The target is the sulfate transporter/antisigma-factor antagonist STAS protein from Leptotrichiaceae. STAS domains are best known from bacterial regulatory proteins and anion transporters.

Target sequence: MEDRFLYSEADDTIFIKIEGNATMKNSKTLSDLLAKIFKGEKKNLVFEMSACNYLDSTFLGLIAKCALEIKKTWNSTLYIMNASNMVLSGLKQTGIDKFVEKIEDSSLQLKTSELENQDFSDRKEKTLHILEMHKTLMELNEKNKETFQNVVNMIEKDLNK

The binder is a 63-residue minibinder, and its starting design is the first current lead.

Starting design: MRREDVEEIIRKIEEAIDRLPPEDDRVLDLAILGNEFRKAIKRNQDFDIVYDEYKDDLERLLS

Modelled complex:
């Protein structure tokens, strides 16, 4: 299965379908879209995850950032639709599950268009993105602070070189 | 894949970092991958899925 993001908008709801592996390699594409979404009018926001096979910590951080931002900006909740047991475990183990609403609708058919991939412009942009996503996870709870503190320290050291 | 196999991957990553010049871009890339494998152990993730995502990166970075 190819790793990709699909977009659909109906009325006041935006659906983003996440297919394959969602990782630091492709998180810029969704991050850029979310930045645009939050500058616009309030919408319901749904991540459809039935075809998502794997999330790394950077992408989990992006989900966390989105969940915190939608609450802060729109006083609303991010919906996670049709997540597999593996995705649900990742959300639960990071504590993201407390900041999202999980829903199931296997009969939903969306008219989607594929998002164009967005690559980081340089290594520094990628490194800063990874740093931000890990710091976001660390904000959620002490277990995450313990898990990610060492890698965040190494990222910050690299940025000062 | 067993826990011991992931622990061996982490050891190989650490050894590679120790041999590389500190300013080498691979040092941070390897450290980030090491963190994903340590997280997999700590959080009892599916080791095969994590390895399958990163095996090509490991081959490139450890070569």
């Amino acid at each position: 299965m190819e790793d990709r993001f699909l977009y659909s908008e109906a009325d006041d709801t935006i659906f983003i379908k996440i297919e394959g592996n969602a990782t630091m390699k492709n998180s810029k594409t969704l991050s850029d879209l979310l930045a645009k979404i939050f500058k616009g009018e309030k919408k319901n926001l749904v991540f459809e995850m039935s075809a998502c096979n794997y999330l790394d910590s950077t992408f989990l951080g992006l989900i966390a950032k989105c969940a915190l931002e939608i609450k802060k900006t729109w006083n609303s909740t991010l919906y996670i639709m049709n997540a597999s047991n593996m995705v649900l475990s990742g959300l639960k183990q990071t504590g993201i599950d407390k900041f999202v609403e999980k829903i199931e609708d296997s009969s939903l058919q969306l008219k989607t268009s594929e998002l164009e991939n967005q690559d980081f412009s340089d290594r520094k942009e990628k490194t800063l993105h990874i740093l931000e996503m890990h710091k976001t996870l660390m904000e959620l709870n002490e277990k995450n602070k313990e898990t990610f503190q060492n890698v965040v320290n190494m990222i910050e050291k690299d940025l000062n070189k | 894949m067993r826990r011991e196999d992931v622990e061996e991957i982490i050891r190989k990553i650490e050894e590679a970092i120790d041999r590389l010049p500190p300013e080498d871009d691979r040092v941070l890339d390897l450290a980030i991958l090491g963190n994903e494998f340590r997280k997999a152990i700590k959080r009892n993730q599916d080791f095969d899925i994590v390895y399958d995502e990163y095996k090509d990166d490991l081959e490139r970075l450890l070569s």

Two binder helices do most of the work. Along helix 2, D25 forms a salt bridge with the target's R123, L28 and A31 pack on M154, and I32 sits against M24 and I130. Further along, E36 hydrogen-bonds to S57, K39 lies over S57 and F148, and R43 reaches Q93, N144 and T147. On helix 3, I49 and V50 pack on the target's Y54, while E53 and D57 form salt bridges with K25. The binder's own Y54 packs on M24 and on the target's Y54, and hydrogen-bonds to D56.

All structures here are modelled, and whether a change helps, hurts or makes no difference to binding is also a computed judgement, not a measurement. Whether any of these designs really binds is unknown.

## Variant 1: Y to F at position 54

This change removes the hydroxyl from the binder's Y54 on helix 3 and keeps the ring. The predicted effect is strongly negative, and the starting design stays the current lead. In the lead, Y54 packs on M24 and the target's Y54 and hydrogen-bonds to D56. F54 cannot make that hydrogen bond, and the model no longer settles on a reliable bound arrangement. Since only the hydroxyl is gone, the likely inference is that this design leans on its polar contact.

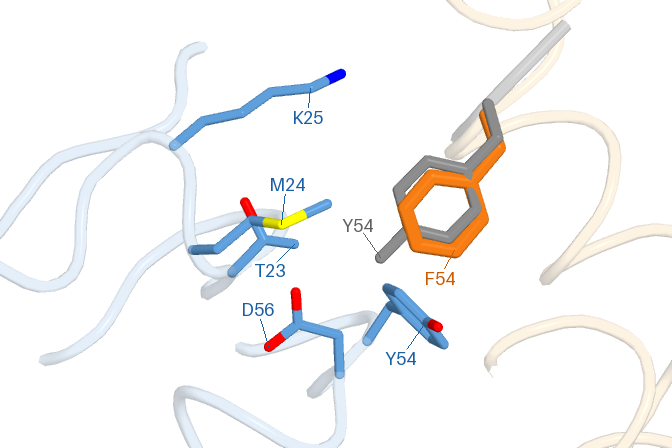
Close-up of Y54F laid onto the earlier design's pose, with the old side chain gray, the new one orange, and target residues T23, M24, K25, Y54 and D56 blue. Each close-up shows one of several predicted models, with close polar atoms joined by dashes; the text counts only contacts that most of the models share.

## Variant 2: N to L at position 35, Y to F at position 54

F54 returns, now with N35 in the middle of helix 2 changed to leucine. For the pair, the predicted effect is negative, though less severely than for F54 alone, and the lead is unchanged. L35 keeps N35's packing on V151 and adds F148. F54 packs on M24, K25 and the target's Y54 but loses the hydrogen bond to D56, and E53 no longer packs on the target's Y54. The extra greasy contact at 35 may offset part of the loss at 54, but N35L was not tried alone.

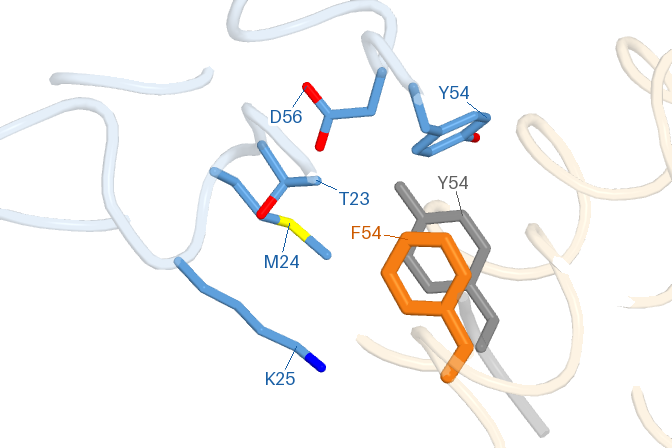
Close-up of Y54F in the double variant, with target residues T23, M24, K25, Y54 and D56.

## Variant 3: E to Y at position 23, E to Q at position 36

E23 lies in the loop before helix 2, at the edge of the interface near K161. E36 faces S57, hydrogen-bonding to both its side chain and its backbone, with the acidic D56 close by. Changing both gives a strongly negative predicted effect, so the starting design remains the lead. No dependable interface is modelled, so the new contacts cannot be read. Glutamine would ease the repulsion from D56, yet that brings no visible benefit here. The two changes came together, so neither can be singled out.

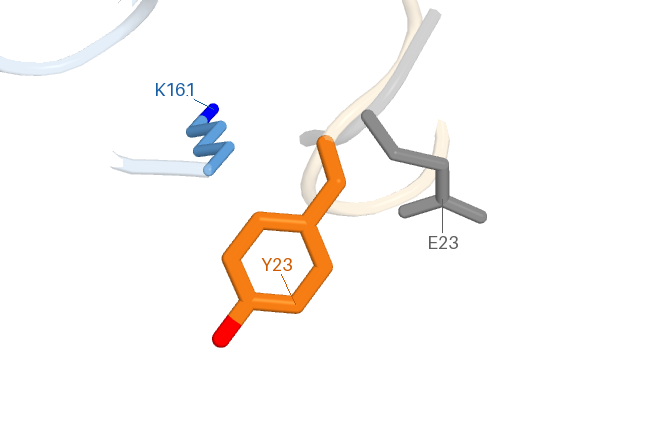
Close-up of E23Y laid onto the earlier design's pose, with target residue K161.

## Variant 4: A to I at position 31, E to H at position 53

One change enlarges a small residue on helix 2; the other replaces an acid on helix 3. Together their predicted effect is negative, and they are not carried forward. I31 still packs on M154, as A31 does. H53 keeps contact with N21 and the target's Y54 but loses the salt bridge and backbone hydrogen bond to K25. At the far end of helix 2, L28 gains contacts with K126 and T127 while D25 loses its salt bridge to R123. The loss of two charge pairs is a plausible reason, but the contacts don't divide the blame between the changes.

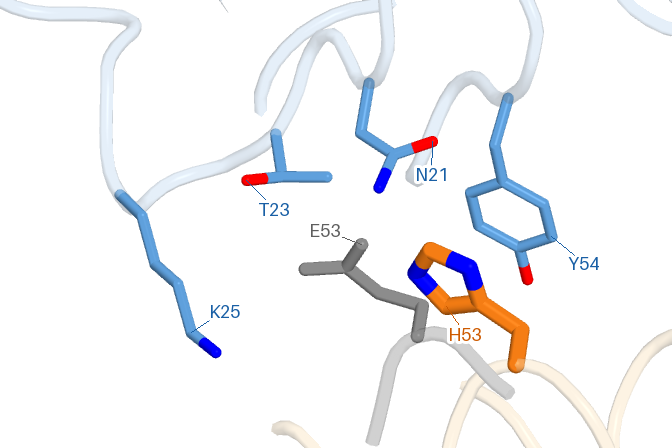
Close-up of E53H, with target residues N21, T23, K25 and Y54.

## Variant 5: L to H at position 28

L28 sits near the start of helix 2, packed on M154, I155 and the edge of D158. Histidine there has a strongly negative predicted effect, leaving the lead as it was. The bound arrangement becomes too uncertain to list new contacts. A polar ring is a poor match for the methionine and isoleucine that leucine covers, which is the probable reason.

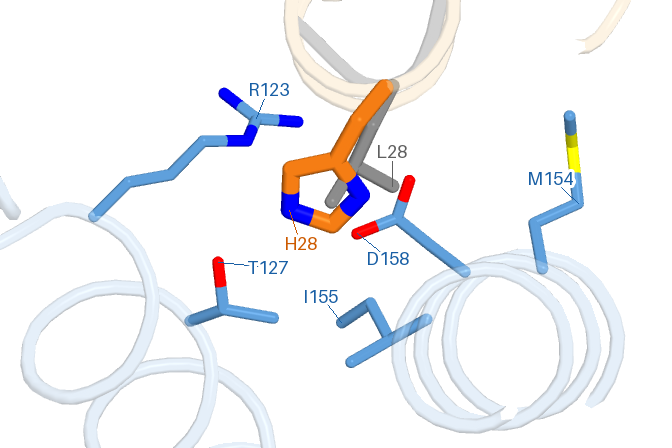
Close-up of L28H laid onto the earlier design's pose, with target residues R123, T127, M154, I155 and D158.

## Variant 6: E to D at position 53

Aspartate keeps the negative charge of E53 but is one carbon shorter. The predicted effect is strongly negative, and E53 stays. In the lead, this residue pairs with K25, hydrogen-bonds to N21 and packs on T23 and the target's Y54, despite the nearby acid D3. With D53 the model gives no trustworthy set of contacts. Charge alone therefore seems insufficient; the longer side chain probably matters too.

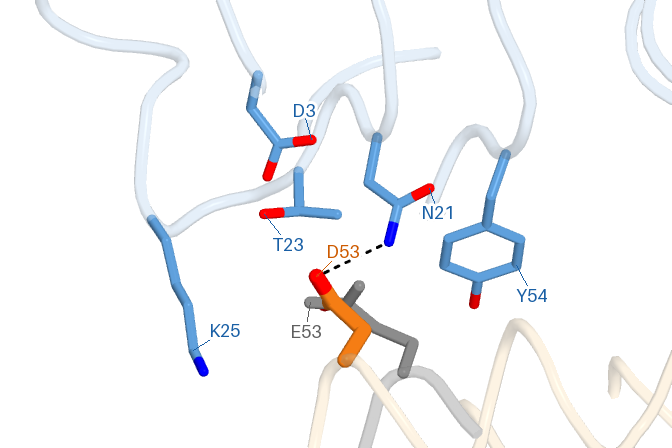
Close-up of E53D, with target residues D3, N21, T23, K25 and Y54.

## Variant 7: I to L at position 32, R to P at position 43

Both changes are on helix 2, the second at its end. The predicted effect is neutral, and the starting design remains the lead. L32 packs on M24 and I130 just as I32 does. P43 retains only packing on Q93, giving up R43's hydrogen bonds to Q93, N144 and T147. Elsewhere, N35 gains a hydrogen bond to S57 and K39 one to the backbone of L55, while the binder's Y54 swaps its hydrogen bond from D56 to the target's Y54. R43's polar contacts may be worth little overall, perhaps because the positive K143 is nearby.

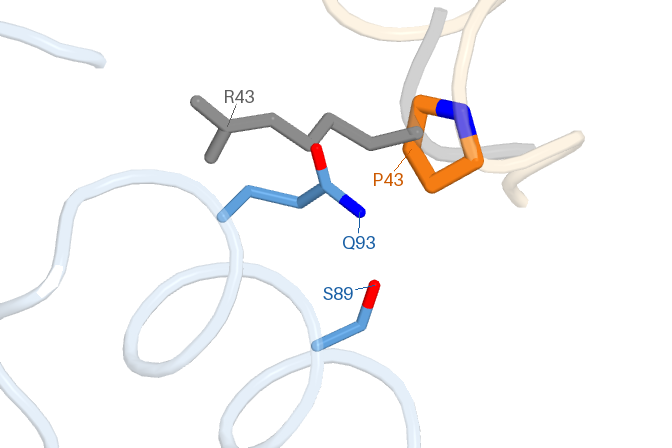
Close-up of R43P, with the old binder laid onto the new pose and target residues S89 and Q93.

## Variant 8: L to F at position 28

Position 28 is tried again, this time with a larger, aromatic side chain. The predicted effect is strongly negative, and L28 is kept. Its packing on M154, I155 and D158 has no reliable replacement in the model. Phenylalanine is greasy enough for this patch, so its size or shape is the likelier problem.

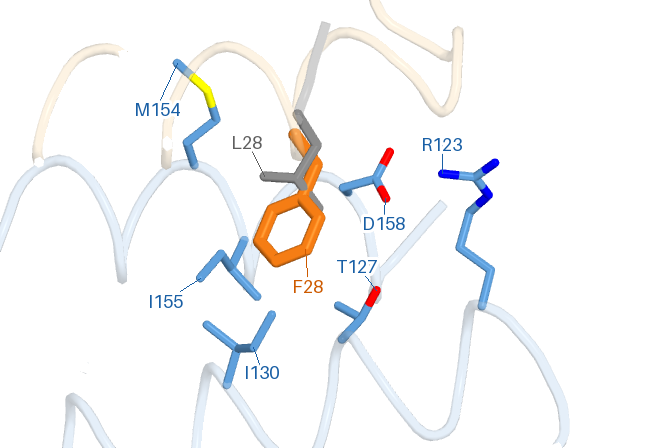
Close-up of L28F, with target residues R123, T127, I130, M154, I155 and D158.

## Variant 9: A to E at position 31

A31 is a small residue on helix 2, resting on M154. Glutamate in its place has a strongly negative predicted effect, so the lead does not change. The model loses confidence in how the two proteins meet. Putting a charge against a methionine, with no positive partner evident in the lead's contacts, plausibly explains it.

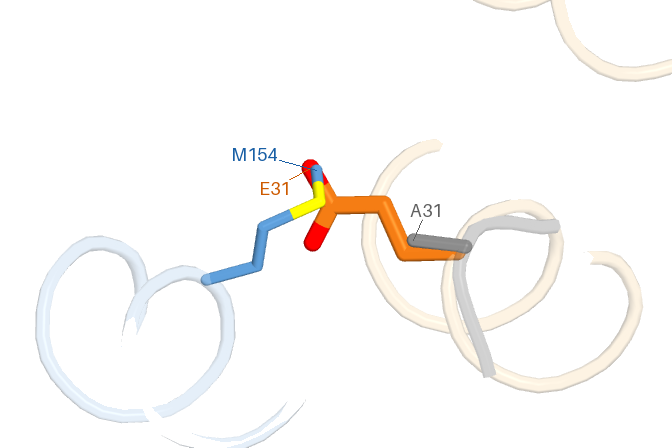
Close-up of A31E laid onto the earlier design's pose, with target residue M154.

## Variant 10: L to M at position 28

Methionine is close to leucine in size and polarity, but unbranched and more flexible. The predicted effect is nevertheless strongly negative, and L28 stays in the lead. Again, no firm interface is modelled to set against L28's packing on M154, I155 and D158. So mild a swap gives no clear chemical reason for so large a drop, and the contacts don't supply one.

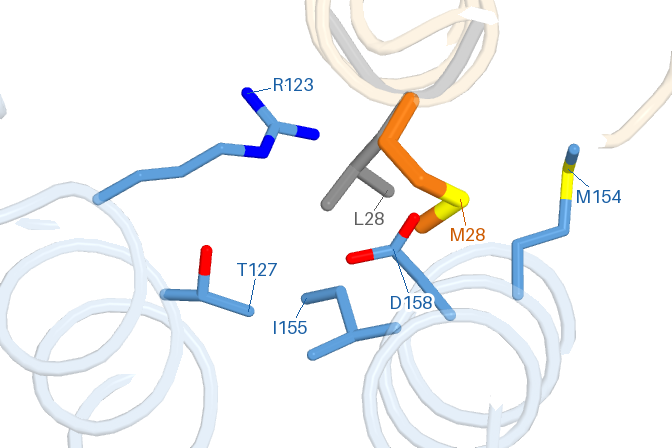
Close-up of L28M laid onto the earlier design's pose, with target residues R123, T127, M154, I155 and D158.

## Variant 11: R to W at position 43

This change puts a large aromatic ring at the end of helix 2. The predicted effect is strongly positive, and the variant becomes the current lead. R43 makes hydrogen bonds to Q93, N144 and T147 while sitting near the like-charged K143. W43 gives up those bonds and packs on L60, Q93, T94 and F148. Broad nonpolar contact, especially with L60 and F148, probably suits this patch better than a charged side chain does.

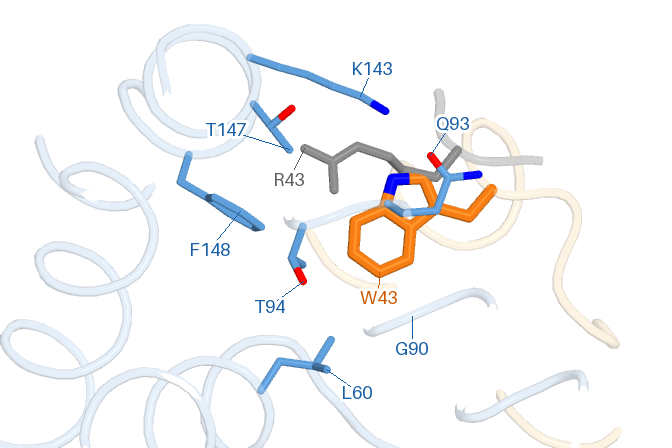
Close-up of R43W, with target residues L60, G90, Q93, T94, K143, T147 and F148.

## Variant 12: D to E at position 24, L to Q at position 33

Both positions lie at the margin: D24, in the loop before helix 2, is only just within reach of K161, and L33 grazes M24. The predicted effect is neutral, so the lead with W43 stands. E24 is as peripheral as D24, and Q33 has no lasting contact with the target. K39 gains packing on F148, and the binder's Y54 loses its hydrogen bond to D56. With so little touching the target at either site, a small effect is unsurprising.

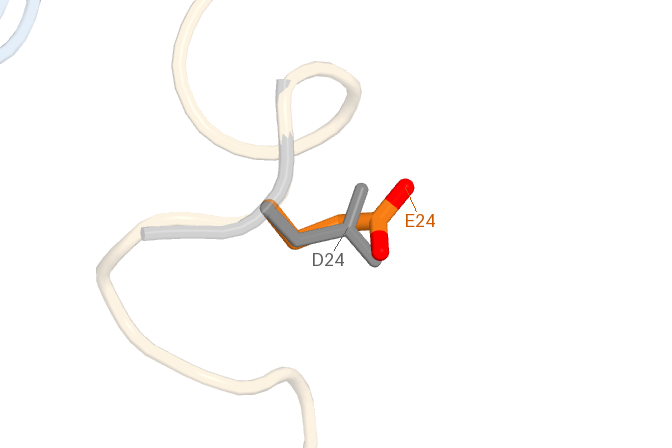
Close-up of D24E, with no target residue close enough to be drawn.

## Variant 13: K to L at position 39, L to A at position 61

The first change is on helix 2, one turn before W43; the second is on helix 3, away from the target. Together they have a positive predicted effect, and both are carried into the new current lead. K39 packs on S57, whereas L39 packs on F148, which W43 also covers. Position 61 has no steady contact before or after. N35 gains a hydrogen bond to S57, while K42 loses one to T147 and E36 one to the target's Y54. Leucine's match with F148 is the likely source of the gain, though L61A was not tested separately.

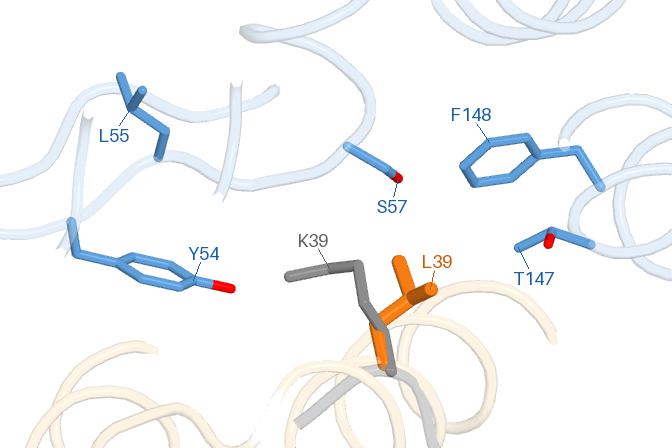
Close-up of K39L, with target residues Y54, L55, S57, T147 and F148.

## Variant 14: L to I at position 28, Q to M at position 45

Isoleucine now takes the place of L28, and methionine enters the loop between helices 2 and 3. The predicted effect is neutral, and the lead is kept. I28 packs on M154, I155 and D158 exactly as L28 does. M45 packs on the target's Y54, which Q45 only grazes. I17 and I32 also gain contacts, with M154 and I155, while D25 loses its backbone hydrogen bond to R123. Isoleucine is greasy and branched like leucine, which may be why the patch accepts it.

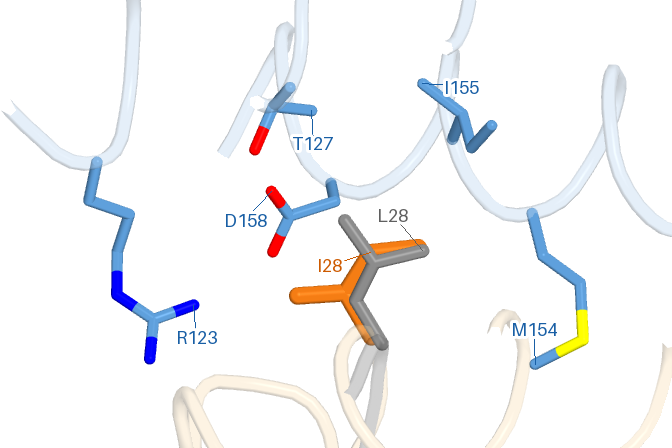
Close-up of L28I, with target residues R123, T127, M154, I155 and D158.

## Variant 15: Y to M at position 54

In the current lead, the binder's Y54 packs on M24, K25 and the target's Y54 and hydrogen-bonds to D56. Methionine has a neutral predicted effect, so Y54 remains. M54 packs only on the target's Y54, and E53 loses its backbone hydrogen bond to K25. In partial exchange, E36 hydrogen-bonds to the target's Y54, and Q45 and I49 reach M86. These new contacts may balance the losses. The hydroxyl that seemed important in the starting design looks less critical here.

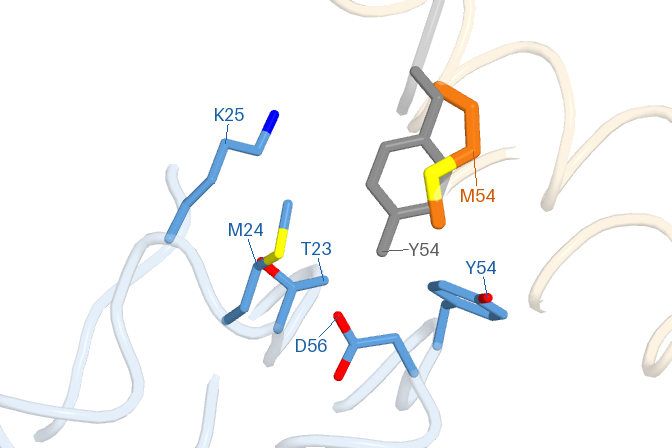
Close-up of Y54M, with target residues T23, M24, K25, Y54 and D56.

## Variant 16: D to E at position 25

D25, at the start of helix 2, forms salt bridges with R123 and K161 but also sits near the acidic D158. Lengthening it to glutamate has a neutral predicted effect, and the lead keeps D25. E25 still packs on R123 and keeps the backbone hydrogen bond to it, but both salt bridges are gone, as is the close approach to D158. Losing attraction and repulsion together may leave little net change.

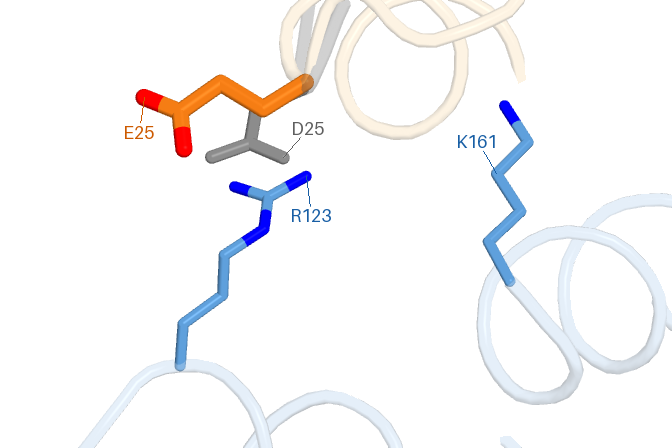
Close-up of D25E, with target residues R123 and K161.

## Variant 17: Q to L at position 45

Q45, in the loop between the helices, only brushes the target's Y54 and L55. Leucine has a neutral predicted effect, and Q45 is retained. L45 packs on M86, joined there by D46 and I49, and K42 hydrogen-bonds to T147. The added contacts bring no predicted gain, and the model does not show why.

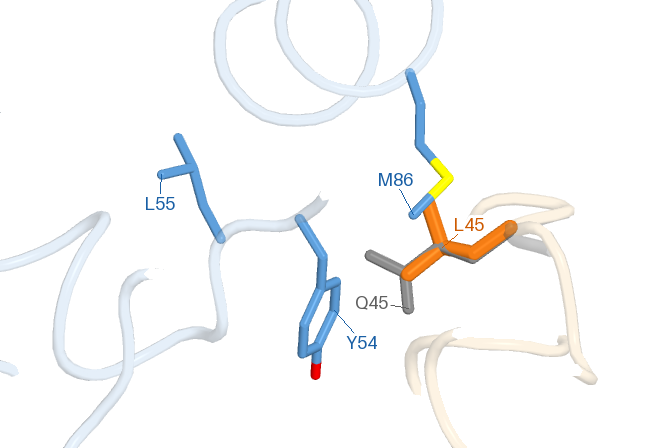
Close-up of Q45L, with target residues Y54, L55 and M86.

## The final design

The overall best is the lead set by variant 13, carrying W43, L39 and A61. Compared with the starting design, its predicted effect is strongly positive, and its interface is modelled with confidence.

Final design: MRREDVEEIIRKIEEAIDRLPPEDDRVLDLAILGNEFRLAIKWNQDFDIVYDEYKDDLERALS

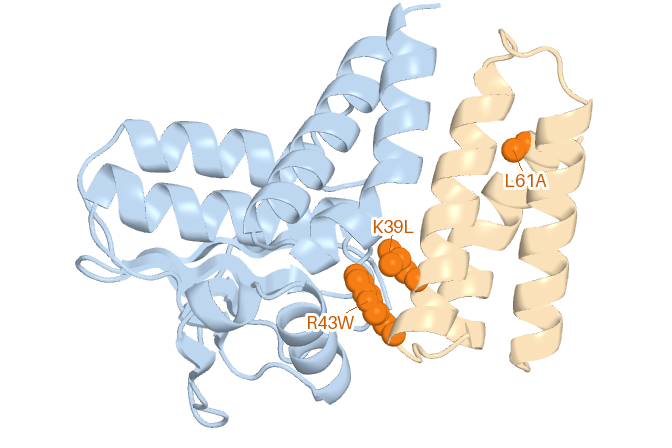
The whole final complex, target pale blue and binder pale orange, with the side chains that differ from the start as orange spheres.

## What this target wants from a binder

The predictions favor a greasy end to helix 2. A large aromatic at 43 covers L60 and F148 and is the clearest single gain. Leucine at 39 adds to the cover on F148, with the small doubt that it arrived alongside L61A. Polar contacts by arginine at 43 appear to be a weaker use of that site.

At the other end of helix 2, position 28 favors a branched, greasy side chain against M154 and I155. Leucine serves, and isoleucine looks equivalent in the later lead, whereas histidine, phenylalanine and methionine all fare badly in the starting design. Position 31 is best kept small and uncharged: glutamate is strongly disfavored, and isoleucine is seen only in a losing pair.

On helix 3, the predictions favor glutamate at 53, long enough and negative enough to hold K25; neither aspartate nor the pair containing histidine keeps pace. Tyrosine at 54 is the safe choice, although methionine is tolerated once 43 and 39 are greasy. E36 is worth keeping for its hydrogen bonds to S57, but its only test was a paired one.

Positions 24, 25 and 45 tolerate the changes tried, so they offer freedom rather than obvious gains. The main things to avoid are charge or polarity against M154, a shortened acid facing K25, and judging a change by its number of hydrogen bonds alone.